Side-chain swaps in a nanobody against a bacterial SH3 domain-containing protein

The target was an SH3 domain-containing protein from Ideonella sp., possibly a single domain of it.

Target sequence: MRKPLTASVLFWVIATLQPAHAAEPDTLTAYEAQLRAGPSADYPAVSLVPAGAKIAVQGCLGDFTWCDIVAEAGRGWLEADNITRSRDGAVVTVRRFGASMGIGTVEFDLLSYWEQHYSDQPWYEERARWARLPWVNRQHWPQFPGQPPIHPQPPPPPPPPKQPAQPLMPKPPRP

Starting nanobody, numbered sequentially along the chain like the target: QVQLQESGGGLVQAGGSLRLSCAASGNTSRILRMGWYRQAPGKEREFVAAITSSGRTNYADSVKGRFTISRDNAKNTVYLQMNSLKPEDTAVYYCASNFKEYWGQGTQVTVSS

Backbone model:
Amino acid sequence: MRKPLTASVLFWVIATLQPAHAAEPDTLTAYEAQLRAGPSADYPAVSLVPAGAKIAVQGCLGDFTWCDIVAEAGRGWLEADNITRSRDGAVVTVRRFGASMGIGTVEFDLLSYWEQHYSDQPWYEERARWARLPWVNRQHWPQFPGQPPIHPQPPPPPPPPKQPAQPLMPKPPRP
Amino acid sequence: QVQLQESGGGLVQAGGSLRLSCAASGNTSRILRMGWYRQAPGKEREFVAAITSSGRTNYADSVKGRFTISRDNAKNTVYLQMNSLKPEDTAVYYCASNFKEYWGQGTQVTVSS
């Protein structure tokens, strides 16, 4: 037996390695909006975020109405309708598809959130008054069974009183 | 999760230069801003410099014109070039991401007179 078998290799099988890169699609704002110091337009404005800005979502309320985000201009809350990703050539919102995107839920506790992110803001000294407002720290529980929170939940806040209209003190007004 | 690793600290004479590095690893697509903070003994931690993913820079007044922050997006690394160092610049320098969401362990910078 003097014939080595040459493997007829199908080199046309060109080893197309395709590493599944873990890079997620960019998360972008759909329109220009004020970043809020909590999950409502009634909280102080923090920074103006332009349309099409890249952001990172930290988590959303259980009803996916508002999300905690990082933008280049600051940390704060945006409406989930303003938060978009590209999927299969279509633009989808976190408001409608956030749970299917794997975005976790969080609760908002004003005192801990403002201490972490806003201790240098002029309205920070009013944090105890804000925390007593009837609409602050409301629970936003989804009707989805078995979904755990991403972050440790604070104890439920007491019912706060209604607040008068908030002064306009955006962090950086206009350049 | 994001991990930050500082390097480049050390001892230098006044008027000298140092370059600090901060390498980010993990889910770095979530990083939109990286910055440097410093803490001298007996003082509160203070902001030094920051750079956004779009390349905008901010500096504390005490370091403007002497320090330069830059970013290598391909390496997920941020640099702090520190020139004309003064004894007042002596501190532990901390790298932070996304407005203090993640922190490195710090690197000591000591400027001798």
């Amino acid at each position: 037996m003097r014939k080595p078998l040459t493997a007829s290799v199908l080199f046309w099988v060109i080893a197309t390695l395709q590493p599944a890169h873990a890079a997620e699609p960019d998360t972008l704002t759909a329109y220009e909006a004020q970043l809020r110091a909590g999950p409502s337009a009634d909280y102080p404005a923090v920074s103006l975020v332009p349309a099409g800005a890249k952001i990172a979502v930290q988590g959303c309320l259980g009803d996916f109405t508002w999300c905690d985000i990082v933008a280049e201009a600051g940390r704060g809350w945006l409406e989930a309708d303003n938060i978009t990703r590209s999927r299969d050539g279509a633009v989808v919102t976190v408001r409608r598809f956030g749970a299917s995107m794997g975005i976790g839920t969080v609760e908002f506790d004003l005192l801990s959130y403002w201490e972490q992110h806003y201790s240098d803001q002029p309205w920070y000294e009013e944090r105890a008054r804000w925390a007593r407002l009837p609409w602050v720290n409301r629970q936003h529980w989804p009707q989805f069974p078995g979904q755990p929170p991403i972050h440790p939940q604070p104890p439920p806040p007491p019912p706060p009183p209604k607040q008068p209209a908030q002064p306009l003190m955006p962090k950086p007004p206009r350049p | 999760q994001v991990q930050l690793q500082e390097s480049g600290g050390g001892l230098v004479q006044a008027g000298g230069s140092l370059r600090l590095s901060c390498a980010a690893s993990g889910n770095t697509s979530r990083i939109l801003r990286m910055g440097w903070y410093r803490q001298a003994p007996g003082k509160e931690r203070e902001f030094v410099a920051a750079i956004t993913s779009s390349g905008r820079t901010n500096y504390a007044d005490s370091v403007k014109g002497r320090f330069t922050i830059s970013r290598d997006n391909a390496k997920n690394t941020v640099y702090l070039q520190m020139n004309s160092l003064k004894p007042e610049d002596t501190a532990v320098y901390y790298c932070a991401s996304n407005f203090k969401e993640y922190w490195g362990q710090g690197t000591q910078v000591t400027v001798s007179s």

All structures and binding outcomes here are predictions from modeling, not measurements.

Round 1 tried Asn98Tyr in the binder's CDR3, which was flagged for a predicted loss of affinity. Asn98 had rested against Val70, on a strand of the target, whereas the variant could not be placed reliably. A large aromatic ring may not have fitted the space held by a small amide. The starting design remained the parent, the best design so far.

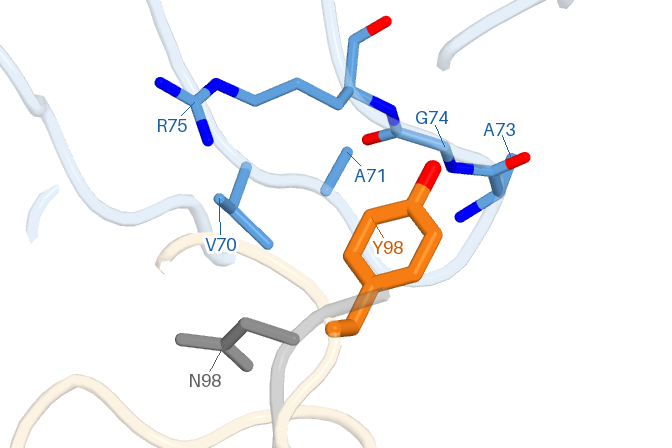
Asn98Tyr overlaid on the parent's pose near target Val70, Gly74 and Arg75, with the old side chain in gray, the new one in orange and target residues in blue. Here and below, any dashes link polar atoms that lie close in one sampled model; the description keeps to bonds found in a majority of the models.

Round 2 tried Leu32Gln in CDR1, and computed affinity declined relative to the parent. Leu32 had lain against the target's Lys54, Ile55, Val70 and Ala71, a largely nonpolar patch. With glutamine, no dependable binding arrangement emerged. Burying an amide without hydrogen-bond partners is costly, which probably explains the decline. Leucine stayed.

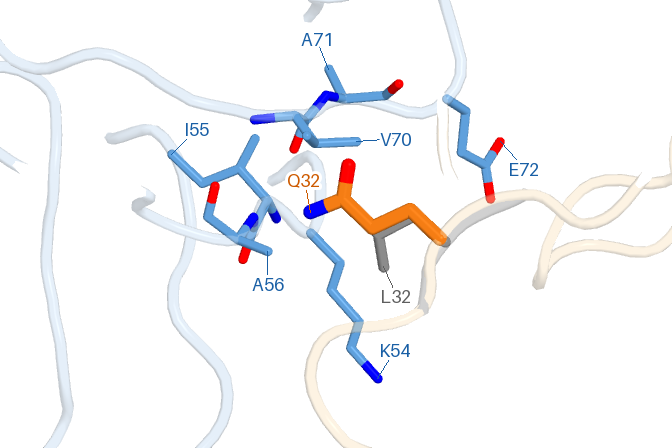
Leu32Gln overlaid on the parent's pose, with target Lys54, Ile55, Val70 and Ala71.

Round 3 paired two CDR1 swaps, Arg30Gln/Arg33Tyr, and the predicted interaction weakened. Arg30 had hydrogen-bonded to the target's Gln58 and the backbone of Val57, while Arg33 only grazed target Glu72. The variant's position on the target was uncertain. Each swap removed a positive charge, which may have mattered near an acidic residue, but their effects could not be separated. Neither was kept.

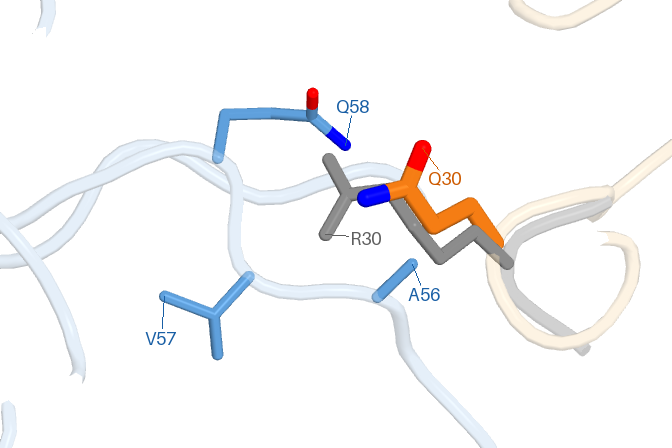
Arg30Gln overlaid on the parent's pose, with target Ala56, Val57 and Gln58.

When round 4 made Arg30Lys/Glu101Asp, predicted binding went up. Lys30 gave up the hydrogen bond to target Gln58, kept the one to the Val57 backbone and settled against Ala56. In CDR3, Glu101 had merely brushed the target's Gln58, Val70 and Arg75, but Asp101 formed a salt bridge with Arg75. The backbone of binder Lys100 also gained a hydrogen bond to target Gln116. Both swaps preserved charge, so the benefit probably came from better geometry, although this round could not assign it to either. The variant became the parent.

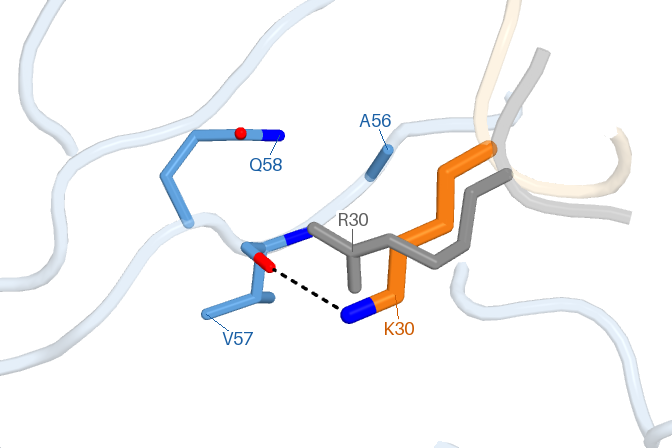
Arg30Lys beside target Ala56, Val57 and Gln58.

For round 5, Ser54Arg in CDR2, the prediction was much weaker binding than the parent's. Binder Ser54 had used both its backbone and its hydroxyl to hydrogen-bond with Glu72, in a target loop. Arginine might seem a natural partner for glutamate, yet the variant found no convincing fit. A long side chain probably could not reproduce serine's close-range bonding. Serine was retained.

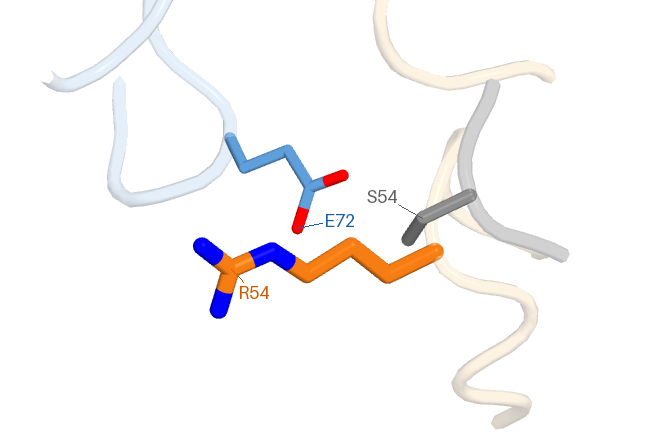
Ser54Arg with target Glu72.

In round 6, Leu32Phe was flagged for a predicted affinity gain. In the parent, Leu32 touched the target's Ile55, Val70 and Ala71. Phe32 covered these and also reached Lys54, Ala56 and Glu72. The pose shifted, with binder Lys30 forming a salt bridge to target Glu24 and binder Lys100 leaning on target His117. Taken with the glutamine result, this suggested that the patch favored a broad hydrophobic side chain. Phe32 was carried forward.

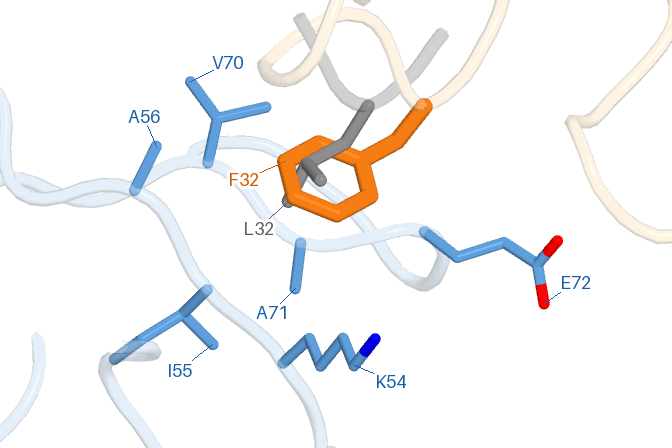
Leu32Phe among target Lys54, Ile55, Ala56, Val70, Ala71 and Glu72.

Round 7 made the reversion Asp101Glu, and computed affinity fell far below the parent's. Glutamate kept the salt bridge to target Arg75 and even added contact with His117. Elsewhere, however, binder Lys30 lost its salt bridge to Glu24, Ser53 its hydrogen bond to Glu72, and Lys100 its contact with His117. The extra methylene apparently preserved the local charge pair at the expense of the wider fit. Asp101 stayed, and this isolated swap suggested that it had contributed in round 4.

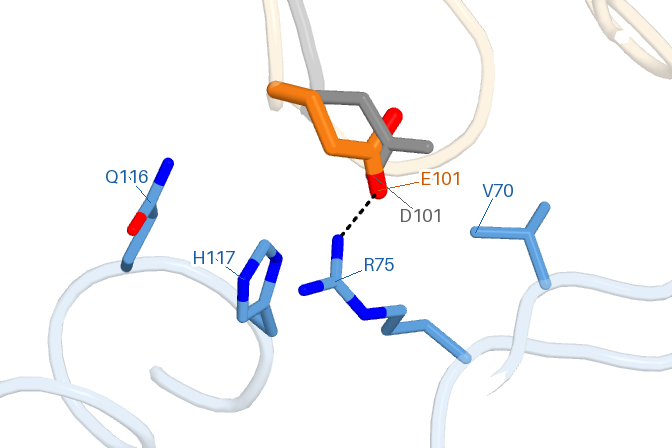
Asp101Glu with target Val70, Arg75, Gln116 and His117.

Round 8 tested Lys30Arg/Lys100Gly, which greatly weakened the modeled interaction. Lys30 had paired with target Glu24 and touched Ala56. Lys100 had lain against target His117 and hydrogen-bonded to Ser119 and, through its backbone, to Gln116. The variant had no reliable pose. Glycine removes the side chain and loosens the backbone, making it a plausible cause, but the arginine could also have contributed. Both lysines remained.

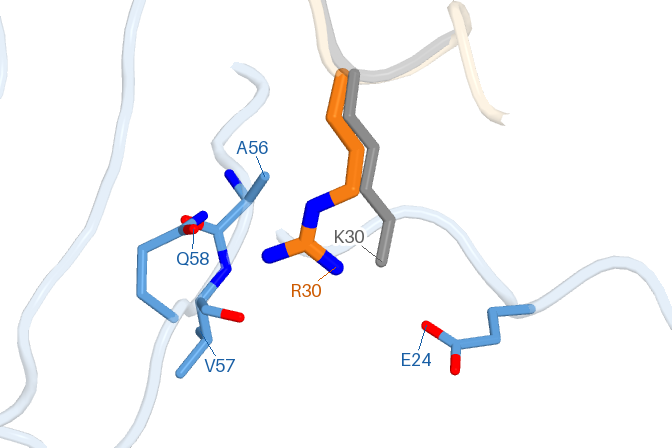
Lys30Arg overlaid on the parent's pose, with target Glu24, Ala56, Val57 and Gln58.

With Phe32Leu/Ser54Ala in round 9, predicted binding dropped sharply. The swaps removed the ring that spanned the target's nonpolar patch and the hydroxyl that bonded to target Glu72, and the modeled complex became uncertain. Leucine was already known to rank below phenylalanine, so the cost of alanine alone could not be judged. The parent was unchanged.

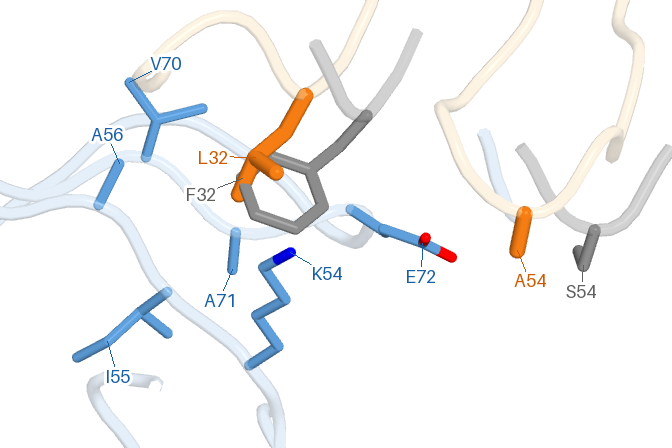
Phe32Leu/Ser54Ala with target Lys54, Ile55, Ala56, Val70, Ala71 and Glu72.

For round 10, Ser29Leu/Thr52Lys, the prediction was improved binding. Position 29 in CDR1 made no lasting contact with the target as either residue. In CDR2, Thr52 had touched target Glu72 and hydrogen-bonded to it; Lys52 still lay along that residue but bonded to its backbone. Binder Lys100 moved its packing from target His117 to Gln116. A positive charge near Glu72 may have helped, though no salt bridge appeared and an indirect effect of Leu29 could not be excluded. Both swaps passed into the new parent.

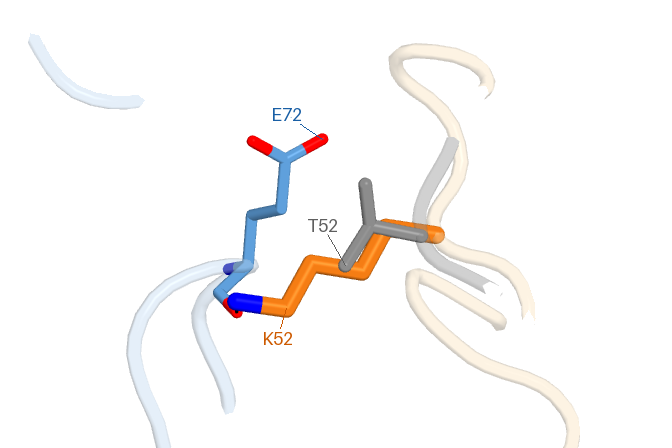
Thr52Lys beside target Glu72.

Round 11 introduced Ser53Pro in CDR2 and was flagged for a large predicted loss of affinity. Ser53 had hydrogen-bonded to target Glu72, and without it the binder had no well-defined placement. Proline cannot donate a hydrogen bond and also constrains the backbone, so either property could have disturbed this loop. The swap was discarded.

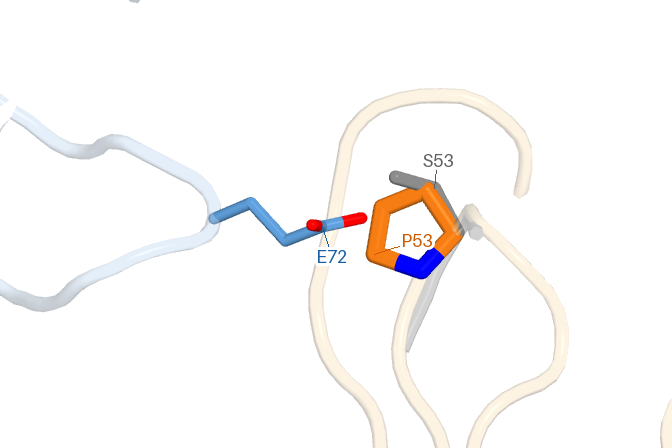
Ser53Pro overlaid on the parent's pose, with target Glu72.

Round 12 combined Ser53Arg/Phe99Val, and computed affinity declined steeply. Besides Ser53's bond to target Glu72, the parent had Phe99 of CDR3 lying across the target's Val70, Gly74 and Arg75, with its backbone bonded to His117. The variant gave no trustworthy pose. Valine would cover less of that strand surface, and arginine might crowd Glu72, but neither was tested alone. The parent stood.

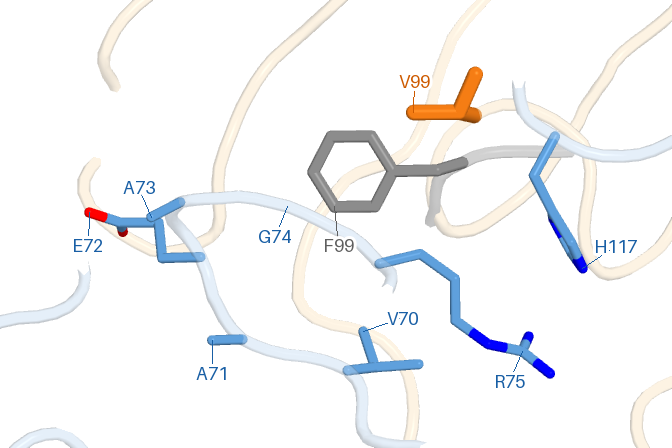
Phe99Val overlaid on the parent's pose, with target Val70, Gly74, Arg75 and His117.

When round 13 made Phe99Tyr/Lys100Tyr, predicted binding went far down. Phe99 had occupied the surface around target Gly74, while Lys100 had engaged Gln116 on a target helix and Ser119 just beyond it. The new complex could not be modeled with confidence. There may have been no room for an added hydroxyl at position 99, or for a rigid ring in place of the flexible lysine. Neither tyrosine was kept.

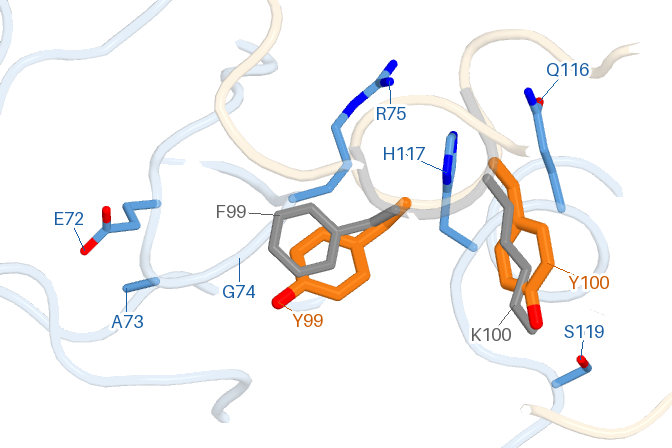
Phe99Tyr/Lys100Tyr overlaid on the parent's pose, with target Gly74, Arg75, Gln116, His117 and Ser119.

For round 14, Ser53Val/Lys100Gln, the modeled interaction was much weaker than the parent's, with no settled arrangement. Valine lacked the hydroxyl that had bonded to target Glu72. Glutamine could in principle still bond to target Ser119, but it is shorter than lysine and uncharged. Either difference might have mattered, and both swaps were dropped.

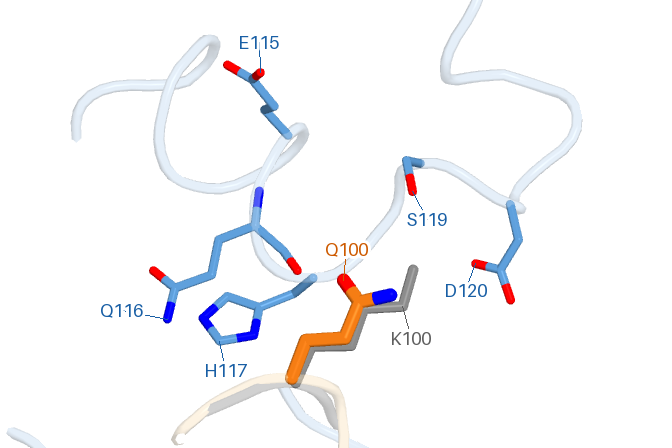
Lys100Gln overlaid on the parent's pose, with target Gln116, His117, Ser119 and Asp120.

Round 15 tried Ser54Glu/Asp101Thr, which was flagged for a large predicted affinity loss. Ser54 had bonded to target Glu72, and Asp101 had paired with target Arg75 while hydrogen-bonding to His117 and, through its backbone, to Gln116. No credible pose was found for the variant. It would have set one acid beside another and removed the partner of Arg75, both plausible penalties. The parent was retained.

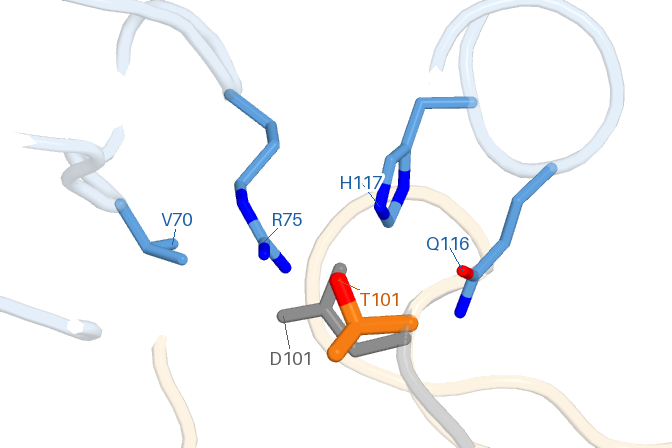
Asp101Thr overlaid on the parent's pose, with target Val70, Arg75, Gln116 and His117.

The best design overall came from round 10 and carried Ser29Leu/Arg30Lys/Leu32Phe/Thr52Lys/Glu101Asp. Its predicted binding was far better than that of the starting nanobody, although confidence in the modeled interface was only moderate.

Final sequence: QVQLQESGGGLVQAGGSLRLSCAASGNTLKIFRMGWYRQAPGKEREFVAAIKSSGRTNYADSVKGRFTISRDNAKNTVYLQMNSLKPEDTAVYYCASNFKDYWGQGTQVTVSS

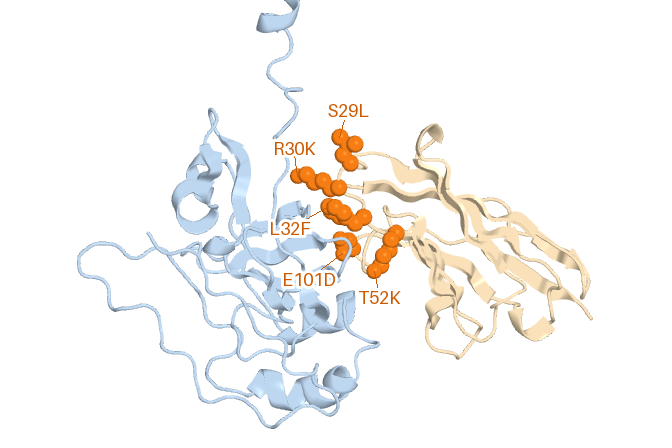
The whole final complex, with the target in pale blue, the binder in pale orange and side chains that differ from the start as orange spheres.

Against this target, the predictions favored a hydrophobic center with closely fitted polar contacts around it. The binder's Phe32 covered the patch formed by target Ile55, Ala56, Val70 and Ala71, while Asn98 and Phe99 also met Val70. Target Glu72 was best served by small hydrogen-bond donors, binder Ser53 and Ser54, with Lys52 alongside. Target Arg75 favored the short acid Asp101, which joined binder Phe99 and Lys100 in engaging the stretch from Gln116 to Ser119. Binder Lys30 rested on target Ala56, but its salt bridge to Glu24 was absent from the final model.

The predictions argued against a polar or smaller residue at binder position 32, tyrosine at 98, proline at 53, arginine at 54 and the longer acid at 101. They also favored keeping Phe99 and Lys100, though these were only ever replaced in paired swaps. A complementary charge appeared to help only when the side chain carrying it also fitted.